The target is an Arm DNA-binding domain-containing protein from Bacteroidales, possibly a single domain of it.

Target sequence: METKIKEDKKDKRRSTFAILFYINRTKIRKDGMCQLLCNISIDAESQQVGTKVSVNPSLWDSTQGRAAGRSQNALQVNKSIDELTERIKNHHKEIKESLGFVTAELVKNALKGIAQKPLTLMKLFEEHNDEFKKRVGVDRKKEAHDVYVVSYNHLLAFIRKKYDADDVTLRSLNWKIRSMLTPLVQRKVIP

Starting minibinder: MKLNKEQREIAKELVRFALEKTKGGNKDEIAINALSILLFVLGVDEDEAFKVARKVLKEVKNE

The two are predicted to dock like this:
Amino acid sequence: METKIKEDKKDKRRSTFAILFYINRTKIRKDGMCQLLCNISIDAESQQVGTKVSVNPSLWDSTQGRAAGRSQNALQVNKSIDELTERIKNHHKEIKESLGFVTAELVKNALKGIAQKPLTLMKLFEEHNDEFKKRVGVDRKKEAHDVYVVSYNHLLAFIRKKYDADDVTLRSLNWKIRSMLTPLVQRKVIP
Amino acid sequence: MKLNKEQREIAKELVRFALEKTKGGNKDEIAINALSILLFVLGVDEDEAFKVARKVLKEVKNE
């Protein structure tokens, strides 16, 4: 005789994704306009994205995250918001399908038109080792870094033997470990 | 966490490869770390990645 409590397990596998548009009223340009800014939050990570959209600050409704009224500026701003929102959602979906996870930084880079190389296994491992190395002699041991370097070299040799390549994209590995996915860039590596 | 059949065979291949390439008393640690980092890069929780890697190593040694 036990009642199922809905909220007990609601947050365990929850991924969050929020988009917020705003302006900074203390930074008015010479033409009297403000830059439209965007914050992208995915899980515990946030990224600010500047836009080339100019907003008349007297029209901005911060509660709604939109421009008010039907002036040309308001219509153009709100059209830009809708278009950027759709681009953000599309990048989020594409990245998540390709990698099995997504971060605000990955979405921001896609929006900026930076040529994103596909995320690859050996590059990510190298980045992990580089970040670990920066902390050696601070709060990480050289011996642990040495082990990561050896493990990297063995994985590289394995990738070369098995795949005849120096690296593999995460998409090509097709390891659908969905129940355990978290953003790699947000993980703290403990030695 | 559960690796499917294909994933488990690839994980075993990596562990066998790392054990073969490493001479010395720390070869088990190096093989576990290689598979654990692969899993970590793929988004598996760090503690779970080590748990899985230890299990795969045990399976390889029982062959």

All structures and effects on binding described here are computed, and none has been tested by experiment.

The first design combines L3V and E13K in the binder, for a large predicted loss. L3, in the N-terminal loop, originally rests on the target's W175, while E13, on helix 1, lies against F158 and forms a salt bridge with K162. The variant has no reliable placement on the target. Putting lysine opposite lysine is a plausible cause, though shortening L3 may contribute.

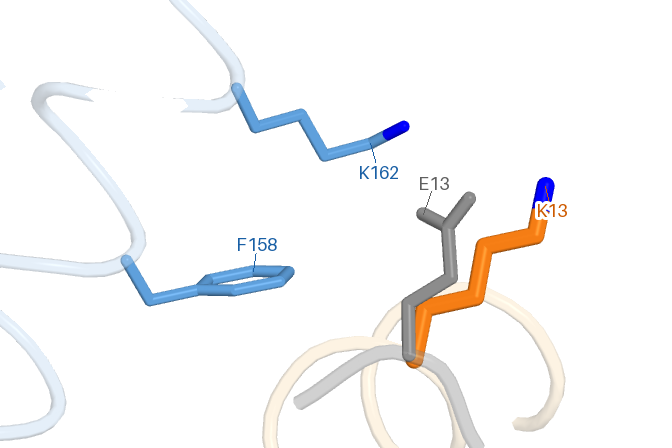
E13K near the target's F158 and K162, laid onto the earlier design's pose, with the old side chain gray, the new one orange and target residues blue. Dashes in these pictures mark polar contacts in a single prediction; the text follows the consensus of the predictions, so the two can differ.

With I30E and L42F, the binder is far less likely to bind, by the model. On helix 2, I30 covers the target's V150, and L42 fits against W175 and I177. No convincing complex emerges. Either a charge beside V150 or a rigid ring beside W175 could be responsible.

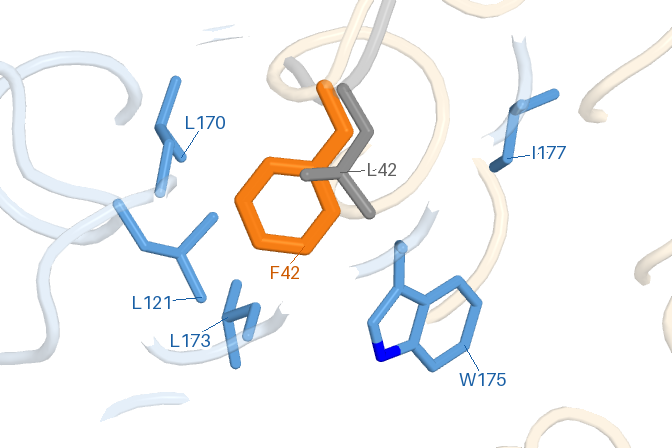
L42F, overlaid on the earlier design's pose, among the target's L173, W175 and I177.

Pairing E13S with I37L brings a large predicted loss, and the model cannot settle on a binding mode. Serine gives up the salt bridge to the target's K162. Leucine keeps helix 2 hydrophobic but branches differently from I37, so it may fit less well among the target's F125, H128 and Y148.

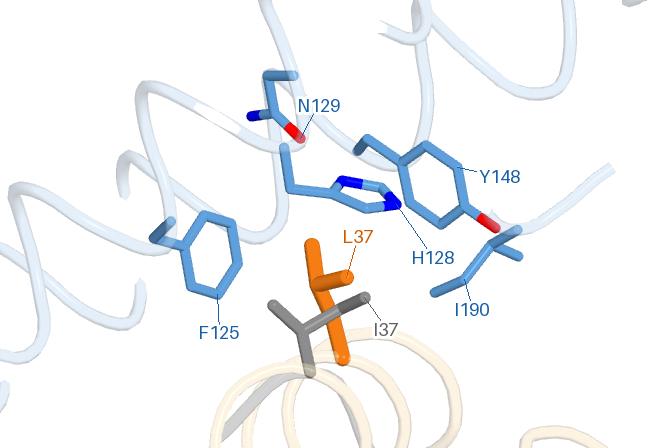
I37L with the target's F125, H128 and Y148.

A11F and E13Y together make binding much less likely in the model. A11, on helix 1, only grazes the target's W175, and phenylalanine may need more room than is available there. Tyrosine removes the negative charge facing K162. With the pose uncertain, their effects cannot be separated.

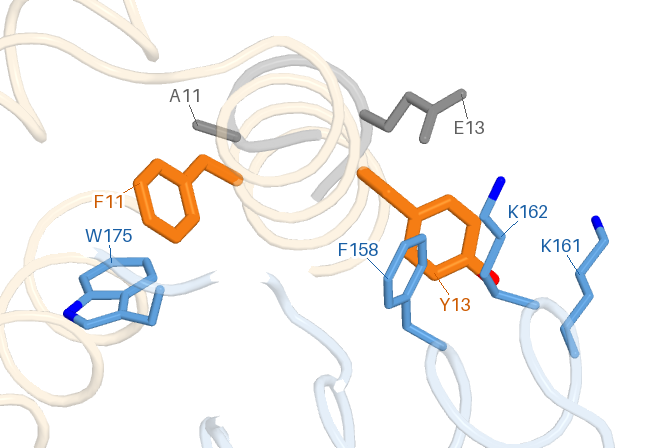
A11F and E13Y near the target's F158, K162 and W175.

E13F alone gives a large predicted loss. A ring might seem a good partner for the target's F158, yet the binder no longer docks convincingly. This site appears to prefer glutamate, whose methylenes can lie on F158 while its carboxylate meets K162.

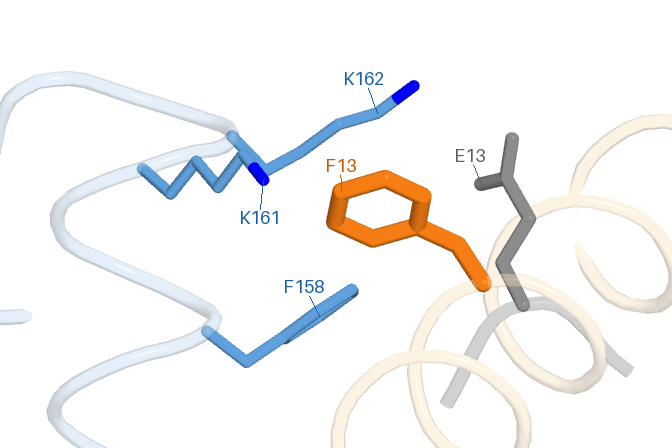
E13F beside the target's F158, K161 and K162.

The next design carries F17L, L42H and D45E, and the predicted loss is large, with no dependable pose. F17, on helix 1, spreads over the target's A157, F158 and K161, a surface leucine would probably cover less fully. Histidine puts a polar ring where L42 meets W175 and I177. D45, in a loop, has no persistent target contact to lose.

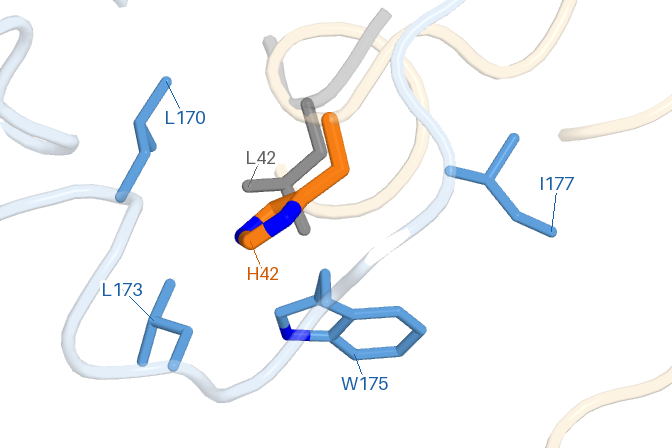
L42H among the target's L173, W175 and I177.

F40D with E46F leaves the binder less likely to bind, by the model. F40, on helix 2, leans on the target's R187, but aspartate finds no lasting partner despite its complementary charge. On helix 3, E46 brushes K188 and I190, whereas phenylalanine holds no contact. Both positions disengage, and either could account for the result.

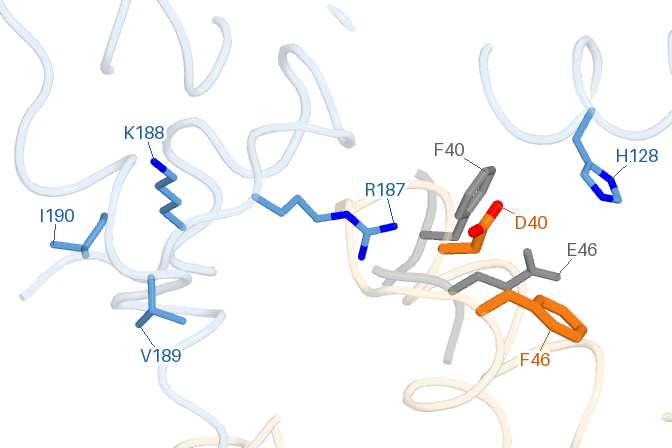
F40D and E46F near the target's R187, K188 and I190.

Combining E13S and I30Y produces a predicted loss. S13 still touches the target's F158 but lacks the salt bridge, so a pose can survive without it. Y30 keeps V150 and reaches H154, both packing and hydrogen bonding there, but the backbone hydrogen bond to S151 disappears. The binder's T22 also loses its hydrogen bond to H154, and L42 leaves I177. New contacts from Q7, I10 and F17 apparently do not compensate.

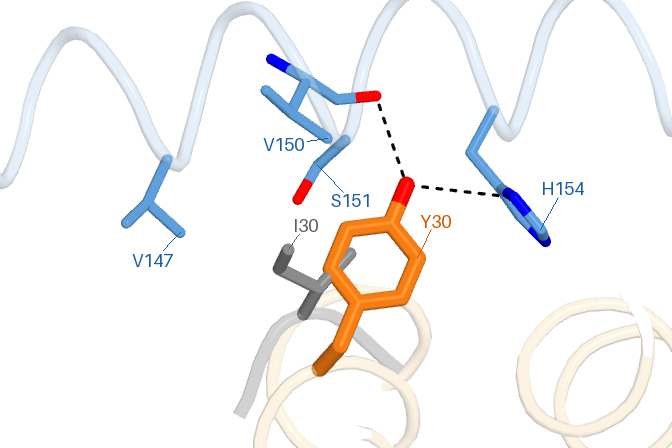
I30Y with the target's V150, S151 and H154.

L14R, on its own, is far less likely to bind, by the model. L14 projects from helix 1 onto the target's L155 and F158, and with arginine there the pose becomes unreliable. Burying a long, charged side chain against these hydrophobic residues is probably too costly.

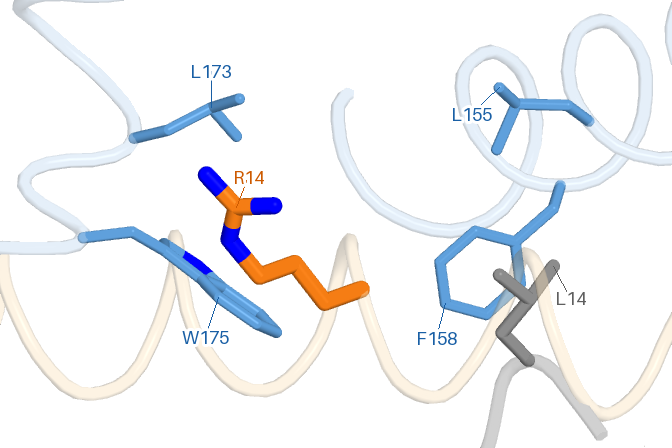
L14R, placed on the earlier design's pose, near the target's L155 and F158.

I30V and F40N yield a predicted gain, and both go into the working design, until now the starting sequence. V30 retains the contact with the target's V150 and the backbone hydrogen bond to S151, and now packs against S151 too. N40 gives up R187 and only skims P191, while the binder's V41 picks up L170. The smaller valine may let helix 2 seat more closely, but neither edit can be credited separately.

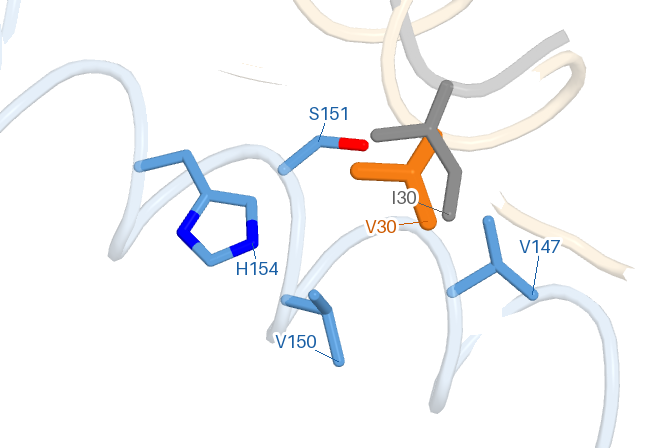
I30V against the target's V150 and S151.

Adding Q7M, N33K and V41H to the working design causes a large predicted loss. M7, on helix 1, stays on the target's W175. On helix 2, K33 adds V147 to the Y148 contact made by N33. H41 keeps L121 and L124 but loses L170, and the binder's L38 comes off W175. A polar ring among leucines is the likeliest culprit, though it is not tested alone.

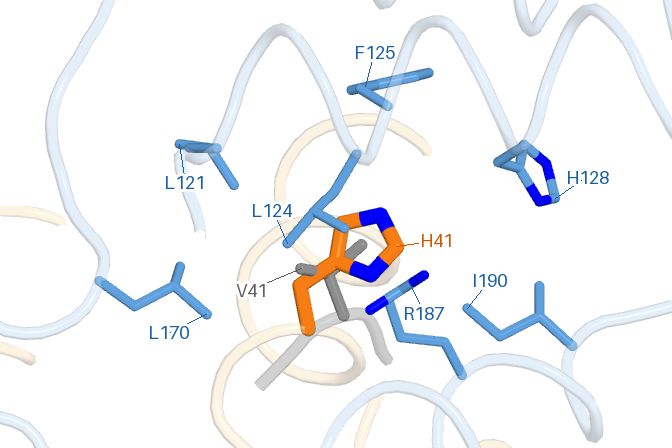
V41H among the target's L121, L124 and L170.

A design with F17I and I37E is much less likely to bind, according to the model, and has no well-defined pose. Isoleucine removes the broad ring lying on the target's A157, F158 and K161. Glutamate brings a carboxylate into the aromatic cluster of F125, H128 and Y148, where shedding its water would presumably be expensive.

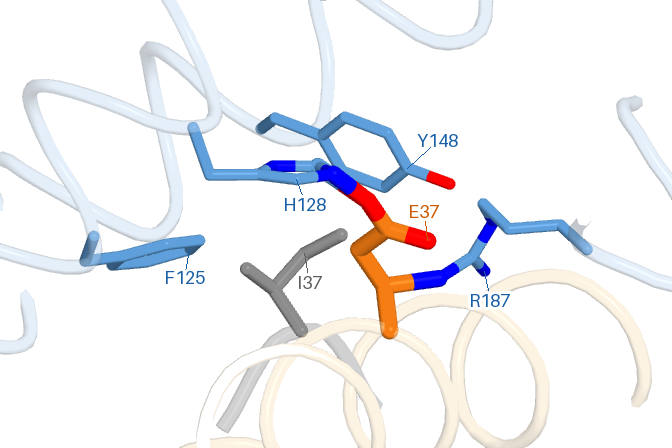
I37E beside the target's F125, H128 and Y148.

The single edit N40W gives a predicted gain and joins the working design. Where asparagine hardly reaches the target's P191, tryptophan packs against H128. The broad indole probably supplies useful contact area, enough to outweigh the binder's L3 slipping off W175.

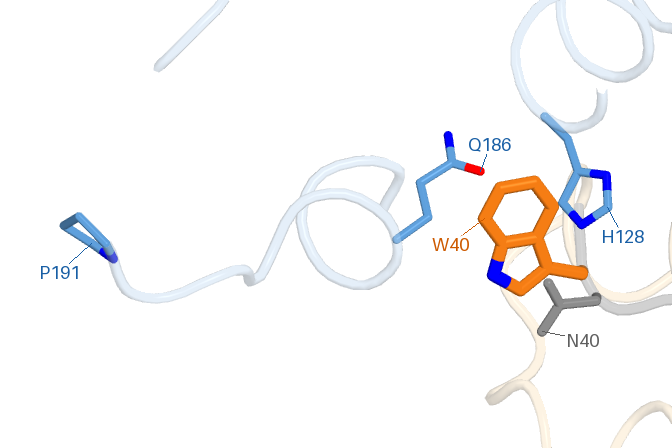
N40W with the target's H128 and P191.

For I37Y, the predicted loss is large. Tyrosine keeps the target's F125 and H128, adds L124 and hydrogen bonds to the backbone of L124 and F125, while the binder's A34 gains S151. The contact with Y148 is lost, however. These contacts hardly explain so steep a drop, but every replacement of I37 has accompanied a predicted loss, suggesting that isoleucine's shape matters.

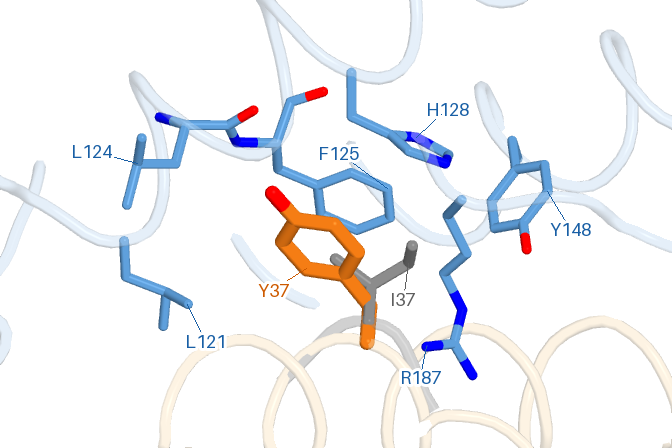
I37Y among the target's L124, F125, H128 and Y148.

With N33R, L42Q and V44A, the binder is more likely to bind, by the model, and all three are kept. R33 extends from the target's Y148 to V147 and hydrogen bonds to the backbone of P191. L42 by now contacts only W175, whereas Q42 packs on L173, W175 and I177, hydrogen bonds to the W175 backbone and pairs its own backbone with that of I177. Flexible glutamine may suit this loop's exposed backbone better than the rings tried earlier. A44, in a binder loop, trades a glancing contact with M180 for one with I177. Elsewhere, the binder's L3 returns to W175, Q7 bonds to that residue's backbone and A34 meets S151, while E29 leaves V147. The gain belongs to the edits as a group.

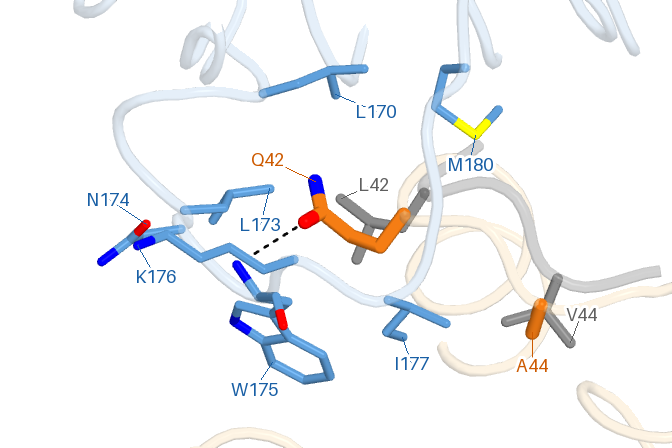
L42Q and V44A near the target's L173, W175, I177 and M180.

The best design overall carries I30V, N33R, F40W, L42Q and V44A. By the model it is far more likely to bind than the start, and its interface is confidently predicted.

Final sequence: MKLNKEQREIAKELVRFALEKTKGGNKDEVAIRALSILLWVQGADEDEAFKVARKVLKEVKNE

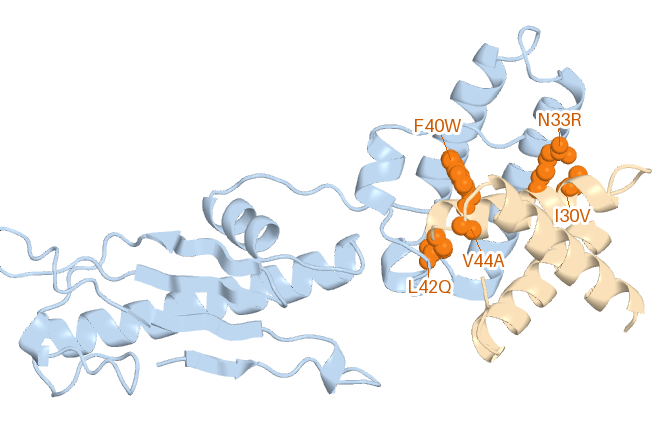
The whole final complex, with the target pale blue, the binder pale orange and side chains that differ from the start as orange spheres.

The predictions favor a hydrophobic center with well-placed polar groups around it. On binder helix 1, that means leucine at 14 against the target's L155 and F158, glutamate at 13 facing K162 and, less certainly, phenylalanine at 17. On helix 2, they favor isoleucine at 37 for F125, H128 and Y148, and tryptophan over asparagine at 40 for H128. Evidence from combined edits supports small hydrophobic residues at 30, against V150 and S151, and at 41, against the target's leucines. It also supports arginine at 33 and glutamine at 42, both reaching target backbone, while the binder's L3, Q7, I10, L38 and L39 gather around W175. The changes to avoid are charge at 14, 30 or 37, rings at 13, 37, 41 or 42, and added hydrogen bonds that come at the expense of existing packing.